# Side-chain replacements in a minibinder against RsfS

Our target is the ribosomal silencing factor RsfS from Eubacteriales. The site we are looking at spans the face of a beta sheet, with loops on one side and a helical stretch on the other.

Here is the target sequence: MELDHKMLNQVVGYIEDKKGGDITLLSLKGISVVTDYCFIVTGNTATQVKAITDHLEEKLPEMGIPIIHLEGLPEAKWVLMDCGGDLVIHIMTPDQREFYQLERLWKDAEVVALEAMKH

And here is the starting design, a 91-residue minibinder: GRKELIRRPIELLREAVRAKSEGRLKELRRLYFRMLSALIPIHEAFPLEEFEEALDIIHEAISAIVTRDPEYKEKAEEQIRKLEEIIERLQ

This is the structural model for those sequences.
Amino acid sequence: MELDHKMLNQVVGYIEDKKGGDITLLSLKGISVVTDYCFIVTGNTATQVKAITDHLEEKLPEMGIPIIHLEGLPEAKWVLMDCGGDLVIHIMTPDQREFYQLERLWKDAEVVALEAMKH
Amino acid sequence: GRKELIRRPIELLREAVRAKSEGRLKELRRLYFRMLSALIPIHEAFPLEEFEEALDIIHEAISAIVTRDPEYKEKAEEQIRKLEEIIERLQ
Repeated sequence: MELDHKMLNQVVGYIEDKKGGDITLLSLKGISVVTDYCFIVTGNTATQVKAITDHLEEKLPEMGIPIIHLEGLPEAKWVLMDCGGDLVIHIMTPDQREFYQLERLWKDAEVVALEAMKH
Repeated sequence: GRKELIRRPIELLREAVRAKSEGRLKELRRLYFRMLSALIPIHEAFPLEEFEEALDIIHEAISAIVTRDPEYKEKAEEQIRKLEEIIERLQ
């Protein structure tokens, strides 16, 4: 399935339903051989990271986005969510996000500005 | 031990280079997640300063492999050599 901005805005909404913050969306089209889009999201605690993860696990399949693989549970300090070949989602506590700085892997990526992110 | 924690990403990086060179992109995608998750036990077992060195090296190798870099083999091997030097220092 091809992801468009409407679907990506919907994903942001689900993340924000559980108070996920500091949402960065990278477009990796033309850059990455492994995925098209990468979300990097902050949950302020492991409990909140798990809540965001559980919500996405429920909602993404309903909109036609598969969840192929998850890593980082039950600790939930950094959850890596494989949503097929088109999307990956990283949900991290602030200290994990600052430490690993996953954006560095994709330094040439376009930062996508979505309407849902204008808070 | 700590040496085996560094050997794990070396094995994964080599496997990823092979997968990319053979056009096995579904396998490369799986290896991408495994290479990232291999950082977790290293983070837990090493003092912060030593872990930051390994993190920088592994980040550079992953980036070369998962992007459209035509020099990915040479760049990945350079980073693997740096990881091997870390192993030698651990005695």

The target's sheet presents Trp78, Leu80 and Val88 alongside the acidic Glu71 and Asp82. Its loop residues Val33 and Val34, and the stretch from Phe99 to Trp106, extend the site. The binder meets this surface with its second and third helices and the loop that follows.

Every structure and binding effect here is computed, and none is measured in a laboratory. Each step makes one replacement in the best design so far, which I call the working design, and is judged against it.

1. We begin with R68Y, and honestly, the prediction looks like an improvement. In the binder's loop, arginine touches target Val33 and makes a backbone hydrogen bond with Ile31. Tyrosine loses that bond but lies along the target from Gly30 to Val33, and that broader contact may help. We carry it forward.

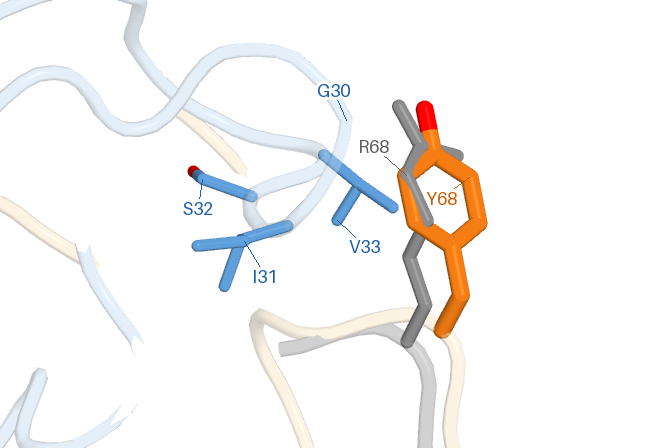
R68Y, with the old side chain in gray, the new one in orange, and target Gly30 through Val33 in blue. In every panel, a dashed line is a polar contact in that particular model; only those that persist from model to model count as bonds in the text.

2. Per the model, binding after I40L moves neither up nor down. On the binder's second helix, isoleucine touches target Glu71 and Trp78, while leucine touches Trp78 and Leu80. These equally sized hydrophobic residues seem interchangeable here, and Ile40 stays.

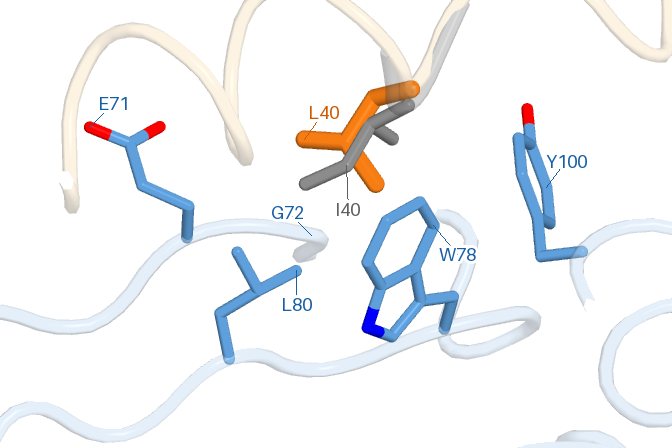
I40L beside target Glu71, Trp78, Leu80 and Tyr100.

3. The L36F variant, set against the working design, is predicted to bind equally well. Leucine on the second helix rests against target Leu80, and phenylalanine also reaches Trp78, His90, Leu102 and Leu105. So a ring fits, but contacts lost elsewhere, including a hydrogen bond from binder Ser63, may offset the gain. We keep leucine.

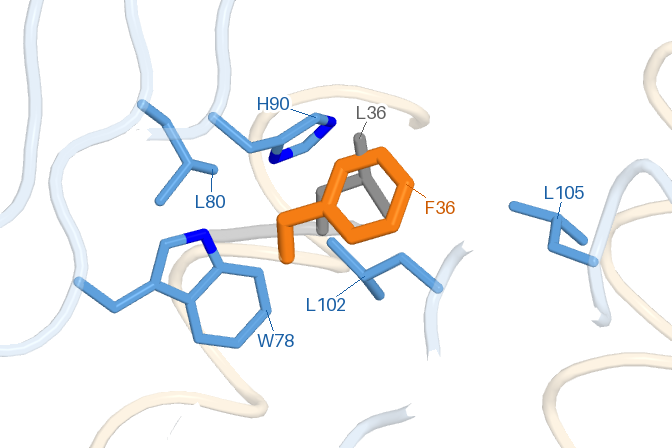
L36F among target Trp78, Leu80, His90, Leu102 and Leu105.

4. The F33W mutant looks like a step backward in the prediction. Phenylalanine, also on the second helix, lies across target His69, Glu71, Leu80 and Asp82. Tryptophan trades His69 and Asp82 for Trp78, and the binder loses backbone hydrogen bonds to target Tyr100. Perhaps the larger ring shifts the helix, and we leave it behind.

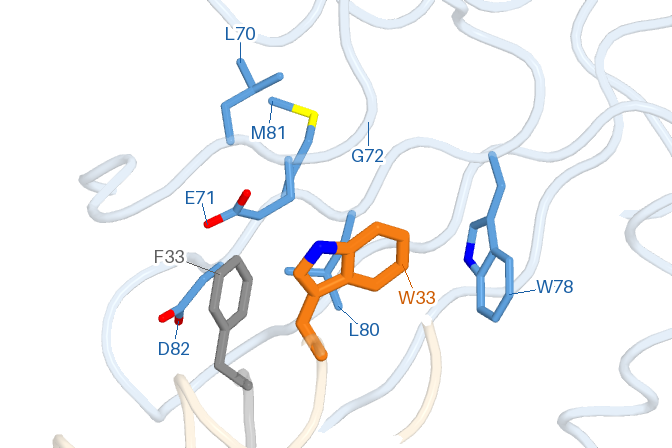
F33W facing target Glu71, Trp78, Leu80 and Asp82.

5. After F33Y, modelled binding moves sharply downward. The ring still meets target Leu80 and Asp82, but exchanges His69 and Glu71 for Val88. Tyrosine adds only a hydroxyl, so my inference is that the extra length, or the burial of a polar group, is costly here. Phe33 stays.

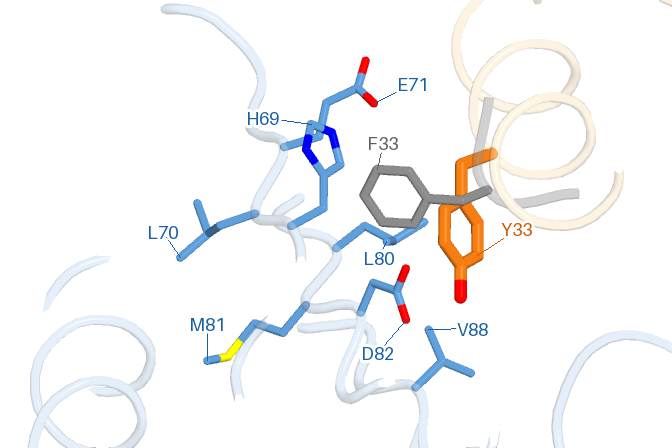
F33Y near target His69, Glu71, Leu80, Asp82 and Val88.

6. The L39K variant is predicted to be a far weaker binder than the working design. This second-helix leucine touches target Trp78, and its backbone hydrogen-bonds to Tyr100, whereas lysine only leans against Tyr100. Putting a charge among these aromatic rings probably costs it water without supplying a partner. We retain leucine.

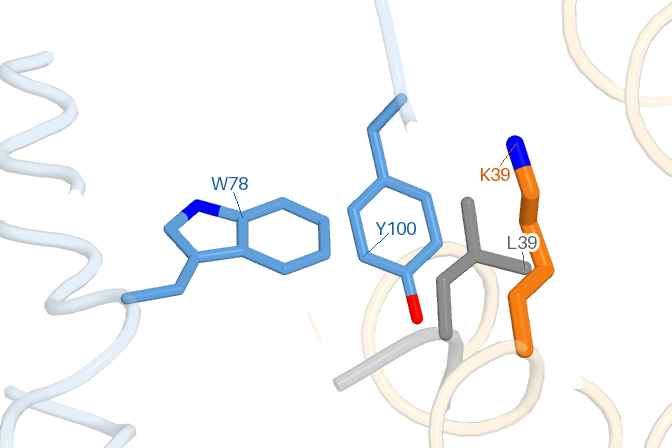
L39K with target Trp78 and Tyr100.

7. Now S37F, which in the model looks like an improvement. Serine on the second helix reaches only target Glu71, while phenylalanine covers Trp78 and Leu80 too. Neighboring contacts rearrange as well, but the likely benefit is burying hydrophobic surface on the sheet. Phe37 joins the working design.

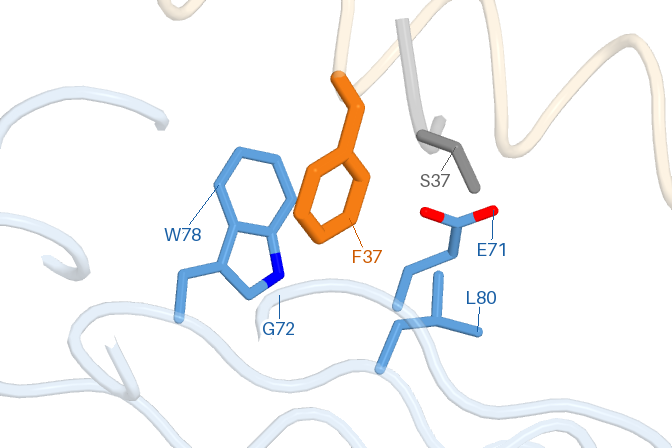
S37F over target Glu71, Gly72, Trp78 and Leu80.

8. Per the model, binding after L36A falls a long way. In the current working design, leucine touches target Trp78 and Leu102, and alanine keeps only Trp78. Since phenylalanine is tolerated in step 3, this position seems to need enough hydrophobic bulk to fill the space. Leu36 remains.

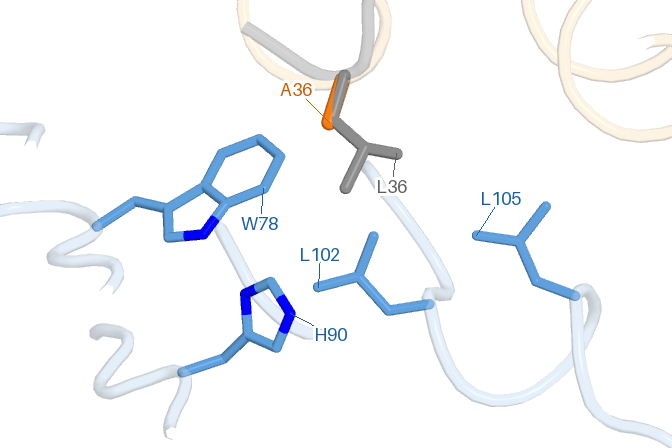
L36A among target Trp78, His90, Leu102 and Leu105.

9. The I40W variant comes out as a much weaker binder in the prediction. Isoleucine sits against target Trp78 and Tyr100; tryptophan leaves Trp78 and lies against Gln96 and Tyr100. A space that accepts either isoleucine or leucine may be too small for a double ring, and we keep Ile40.

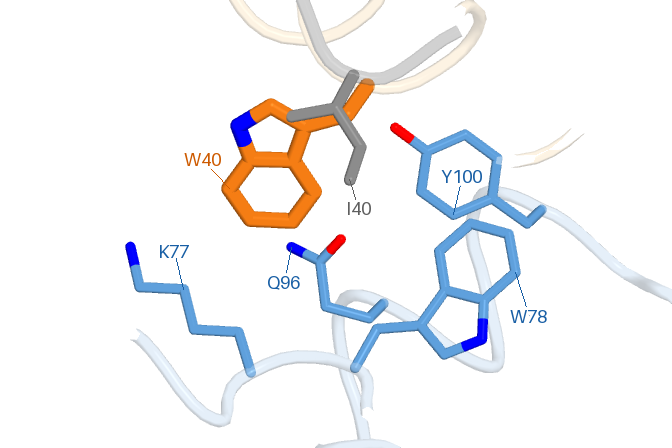
I40W near target Trp78, Gln96 and Tyr100.

10. Honestly, the prediction for F37Y looks like a step backward. Tyrosine preserves phenylalanine's contacts with target Glu71, Trp78 and Leu80, adds Gly72, and even hydrogen-bonds to the Trp78 backbone. Those contacts do not explain the decline, though the bond may not repay the cost of taking the hydroxyl out of water. Phe37 stays.

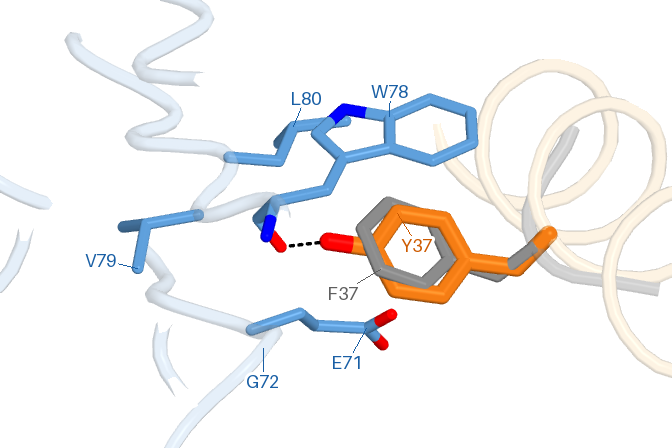
F37Y over target Glu71, Gly72, Trp78 and Leu80.

11. With V66I, computed binding holds level. At the end of the binder's third helix, both residues nestle against target Val34 and Trp106 and share a backbone hydrogen bond with Val33. The extra carbon finds no new partner, and valine stays.

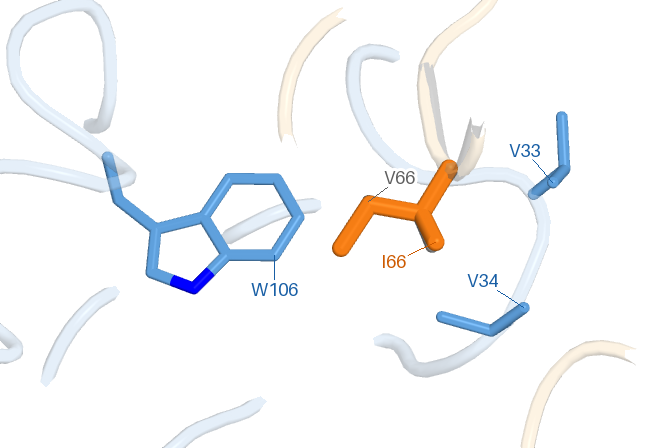
V66I beside target Val33, Val34 and Trp106.

12. The H43L variant is predicted to be an equivalent binder. Histidine on the second helix contacts target Phe99 and Tyr100 and hydrogen-bonds to the latter. Leucine touches both rings without that bond, suggesting that the bond is dispensable. We keep His43.

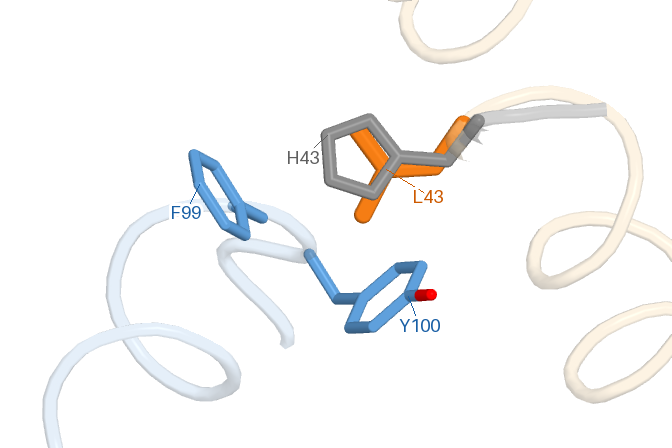
H43L against target Phe99 and Tyr100.

13. Next is Y32E, and the prediction looks like an improvement. Tyrosine on the second helix rests on target Val34, while glutamate only grazes Val34, Thr35 and Trp106. That local change offers no clear explanation. Elsewhere, binder Leu55 gains target Gln101 and binder His59 gains target Leu105, so the third helix may settle better. We carry Glu32 forward.

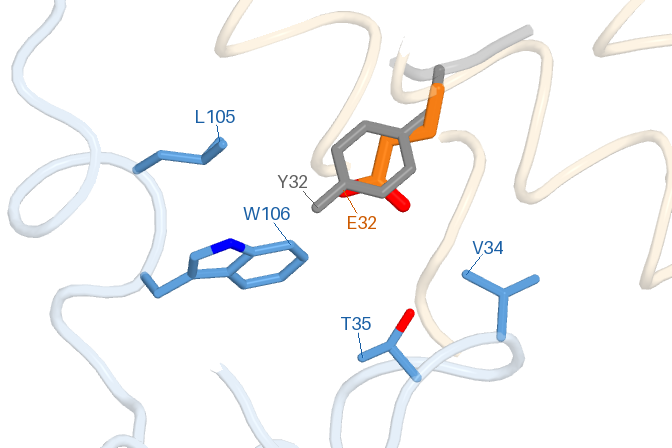
Y32E near target Val34, Thr35, Leu105 and Trp106.

14. Per the model, V66M moves binding neither up nor down. Methionine keeps valine's backbone bond to target Val33 and its contact with Val34, but lets go of Trp106. That last contact seems optional, and the working design is unchanged.

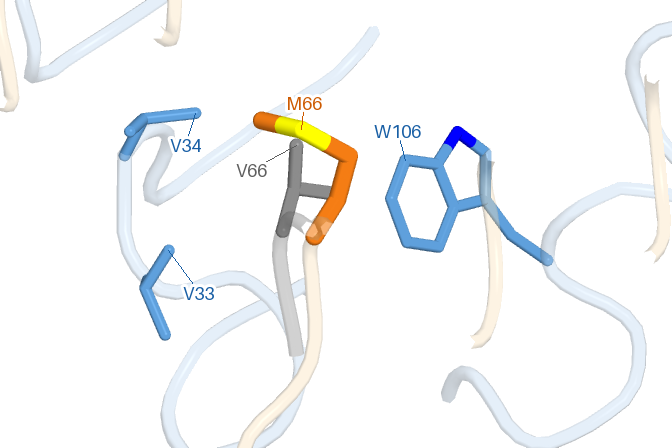
V66M beside target Val33, Val34 and Trp106.

15. The F37A variant, set against the working design, is a far weaker binder in the model. Phenylalanine spans target Glu71, Gly72, Trp78 and Leu80, while alanine makes no lasting contact. This supports our reading that covering the patch matters, and Phe37 stays.

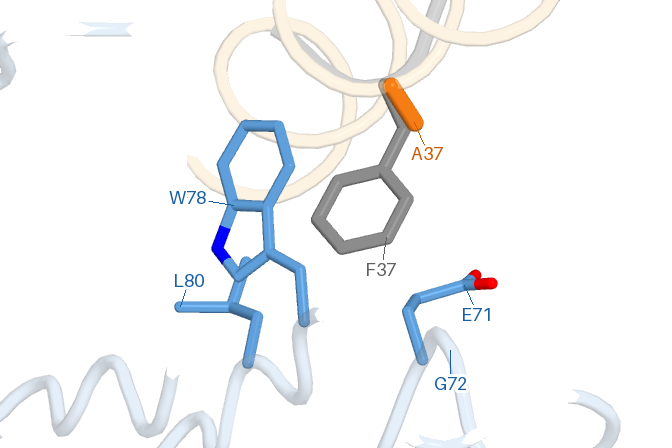
F37A over target Glu71, Gly72, Trp78 and Leu80.

16. Honestly, Y68F looks like a wash in the prediction. Both rings lie against target Gly30, Ile31 and Val33, and phenylalanine adds Ser32. The hydroxyl appears to contribute little, but we keep tyrosine.

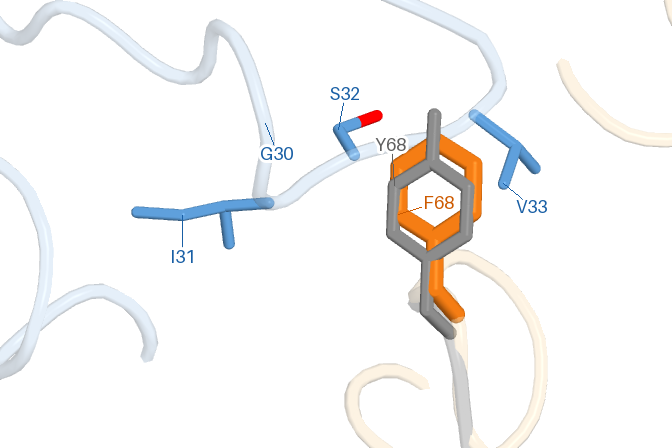
Y68F along target Gly30 through Val33.

17. After R29W, predicted binding drops steeply. This second-helix arginine makes a salt bridge with target Asp82, and hydrogen-bonds to Thr35 and the backbones of Val34, Gly84 and Leu87. Tryptophan still touches Val34, Gly84 and Gly85, but the whole polar network is gone, which probably accounts for the loss. Arg29 stays.

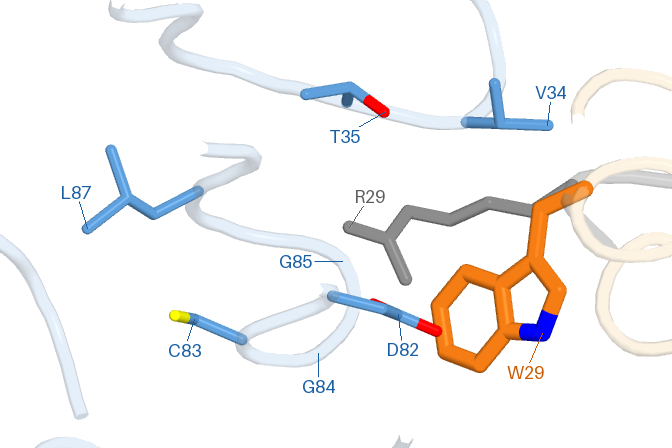
R29W among target Val34, Thr35, Asp82, Gly84 and Leu87.

18. The Y68R variant is predicted to bind about as well as the working design. Restoring arginine keeps target Val33 and gives up Gly30 and Ile31. Remember that the opposite replacement helps in step 1. The contacts do not resolve this difference, though the ring may matter less with binder Phe37 and Glu32 in place. Tyr68 remains.

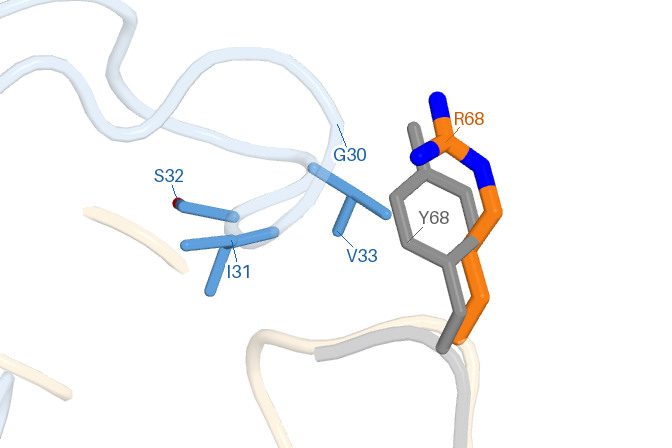
Y68R along target Gly30 through Val33.

19. The F33H mutant looks like a wash in the model. Phenylalanine now touches target Leu80, Asp82 and Val88, and histidine keeps the first two. Taken with tyrosine and tryptophan, this suggests that a compact ring matters more than a strictly nonpolar one, although those comparisons use an earlier working design. We keep Phe33.

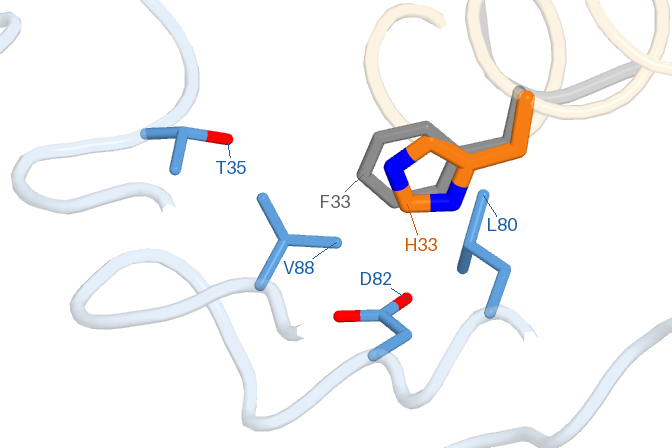
F33H facing target Thr35, Leu80, Asp82 and Val88.

So the best design overall is Y32E/S37F/R68Y, the working design from step 13. It is predicted to bind far better than the start, and its interface is modelled with confidence.

Here is its sequence: GRKELIRRPIELLREAVRAKSEGRLKELRRLEFRMLFALIPIHEAFPLEEFEEALDIIHEAISAIVTYDPEYKEKAEEQIRKLEEIIERLQ

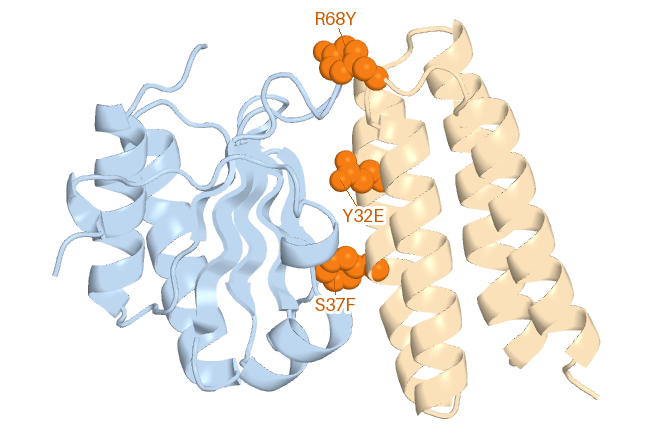
The whole final complex, with the target in pale blue, the binder in pale orange, and the Y32E/S37F/R68Y side chains as orange spheres.

What, then, does this target want? The predictions put most of the weight on the binder's second helix. They favor arginine at 29, facing target Asp82 and the nearby backbone, and phenylalanine at 37, covering target Trp78 and Leu80. Around those they favor a compact ring at 33, leucine or phenylalanine at 36, leucine at 39, and isoleucine or leucine at 40. Glutamate is preferred to tyrosine at 32, for uncertain reasons, while binder positions 43, 66 and 68 are more forgiving.

The same predictions tell us what to avoid in the binder: alanine at 36 or 37, tryptophan at 29, 33 or 40, tyrosine at 33 or 37, and lysine at 39. They favor a closely fitted, mostly hydrophobic face, with an arginine holding the polar edge.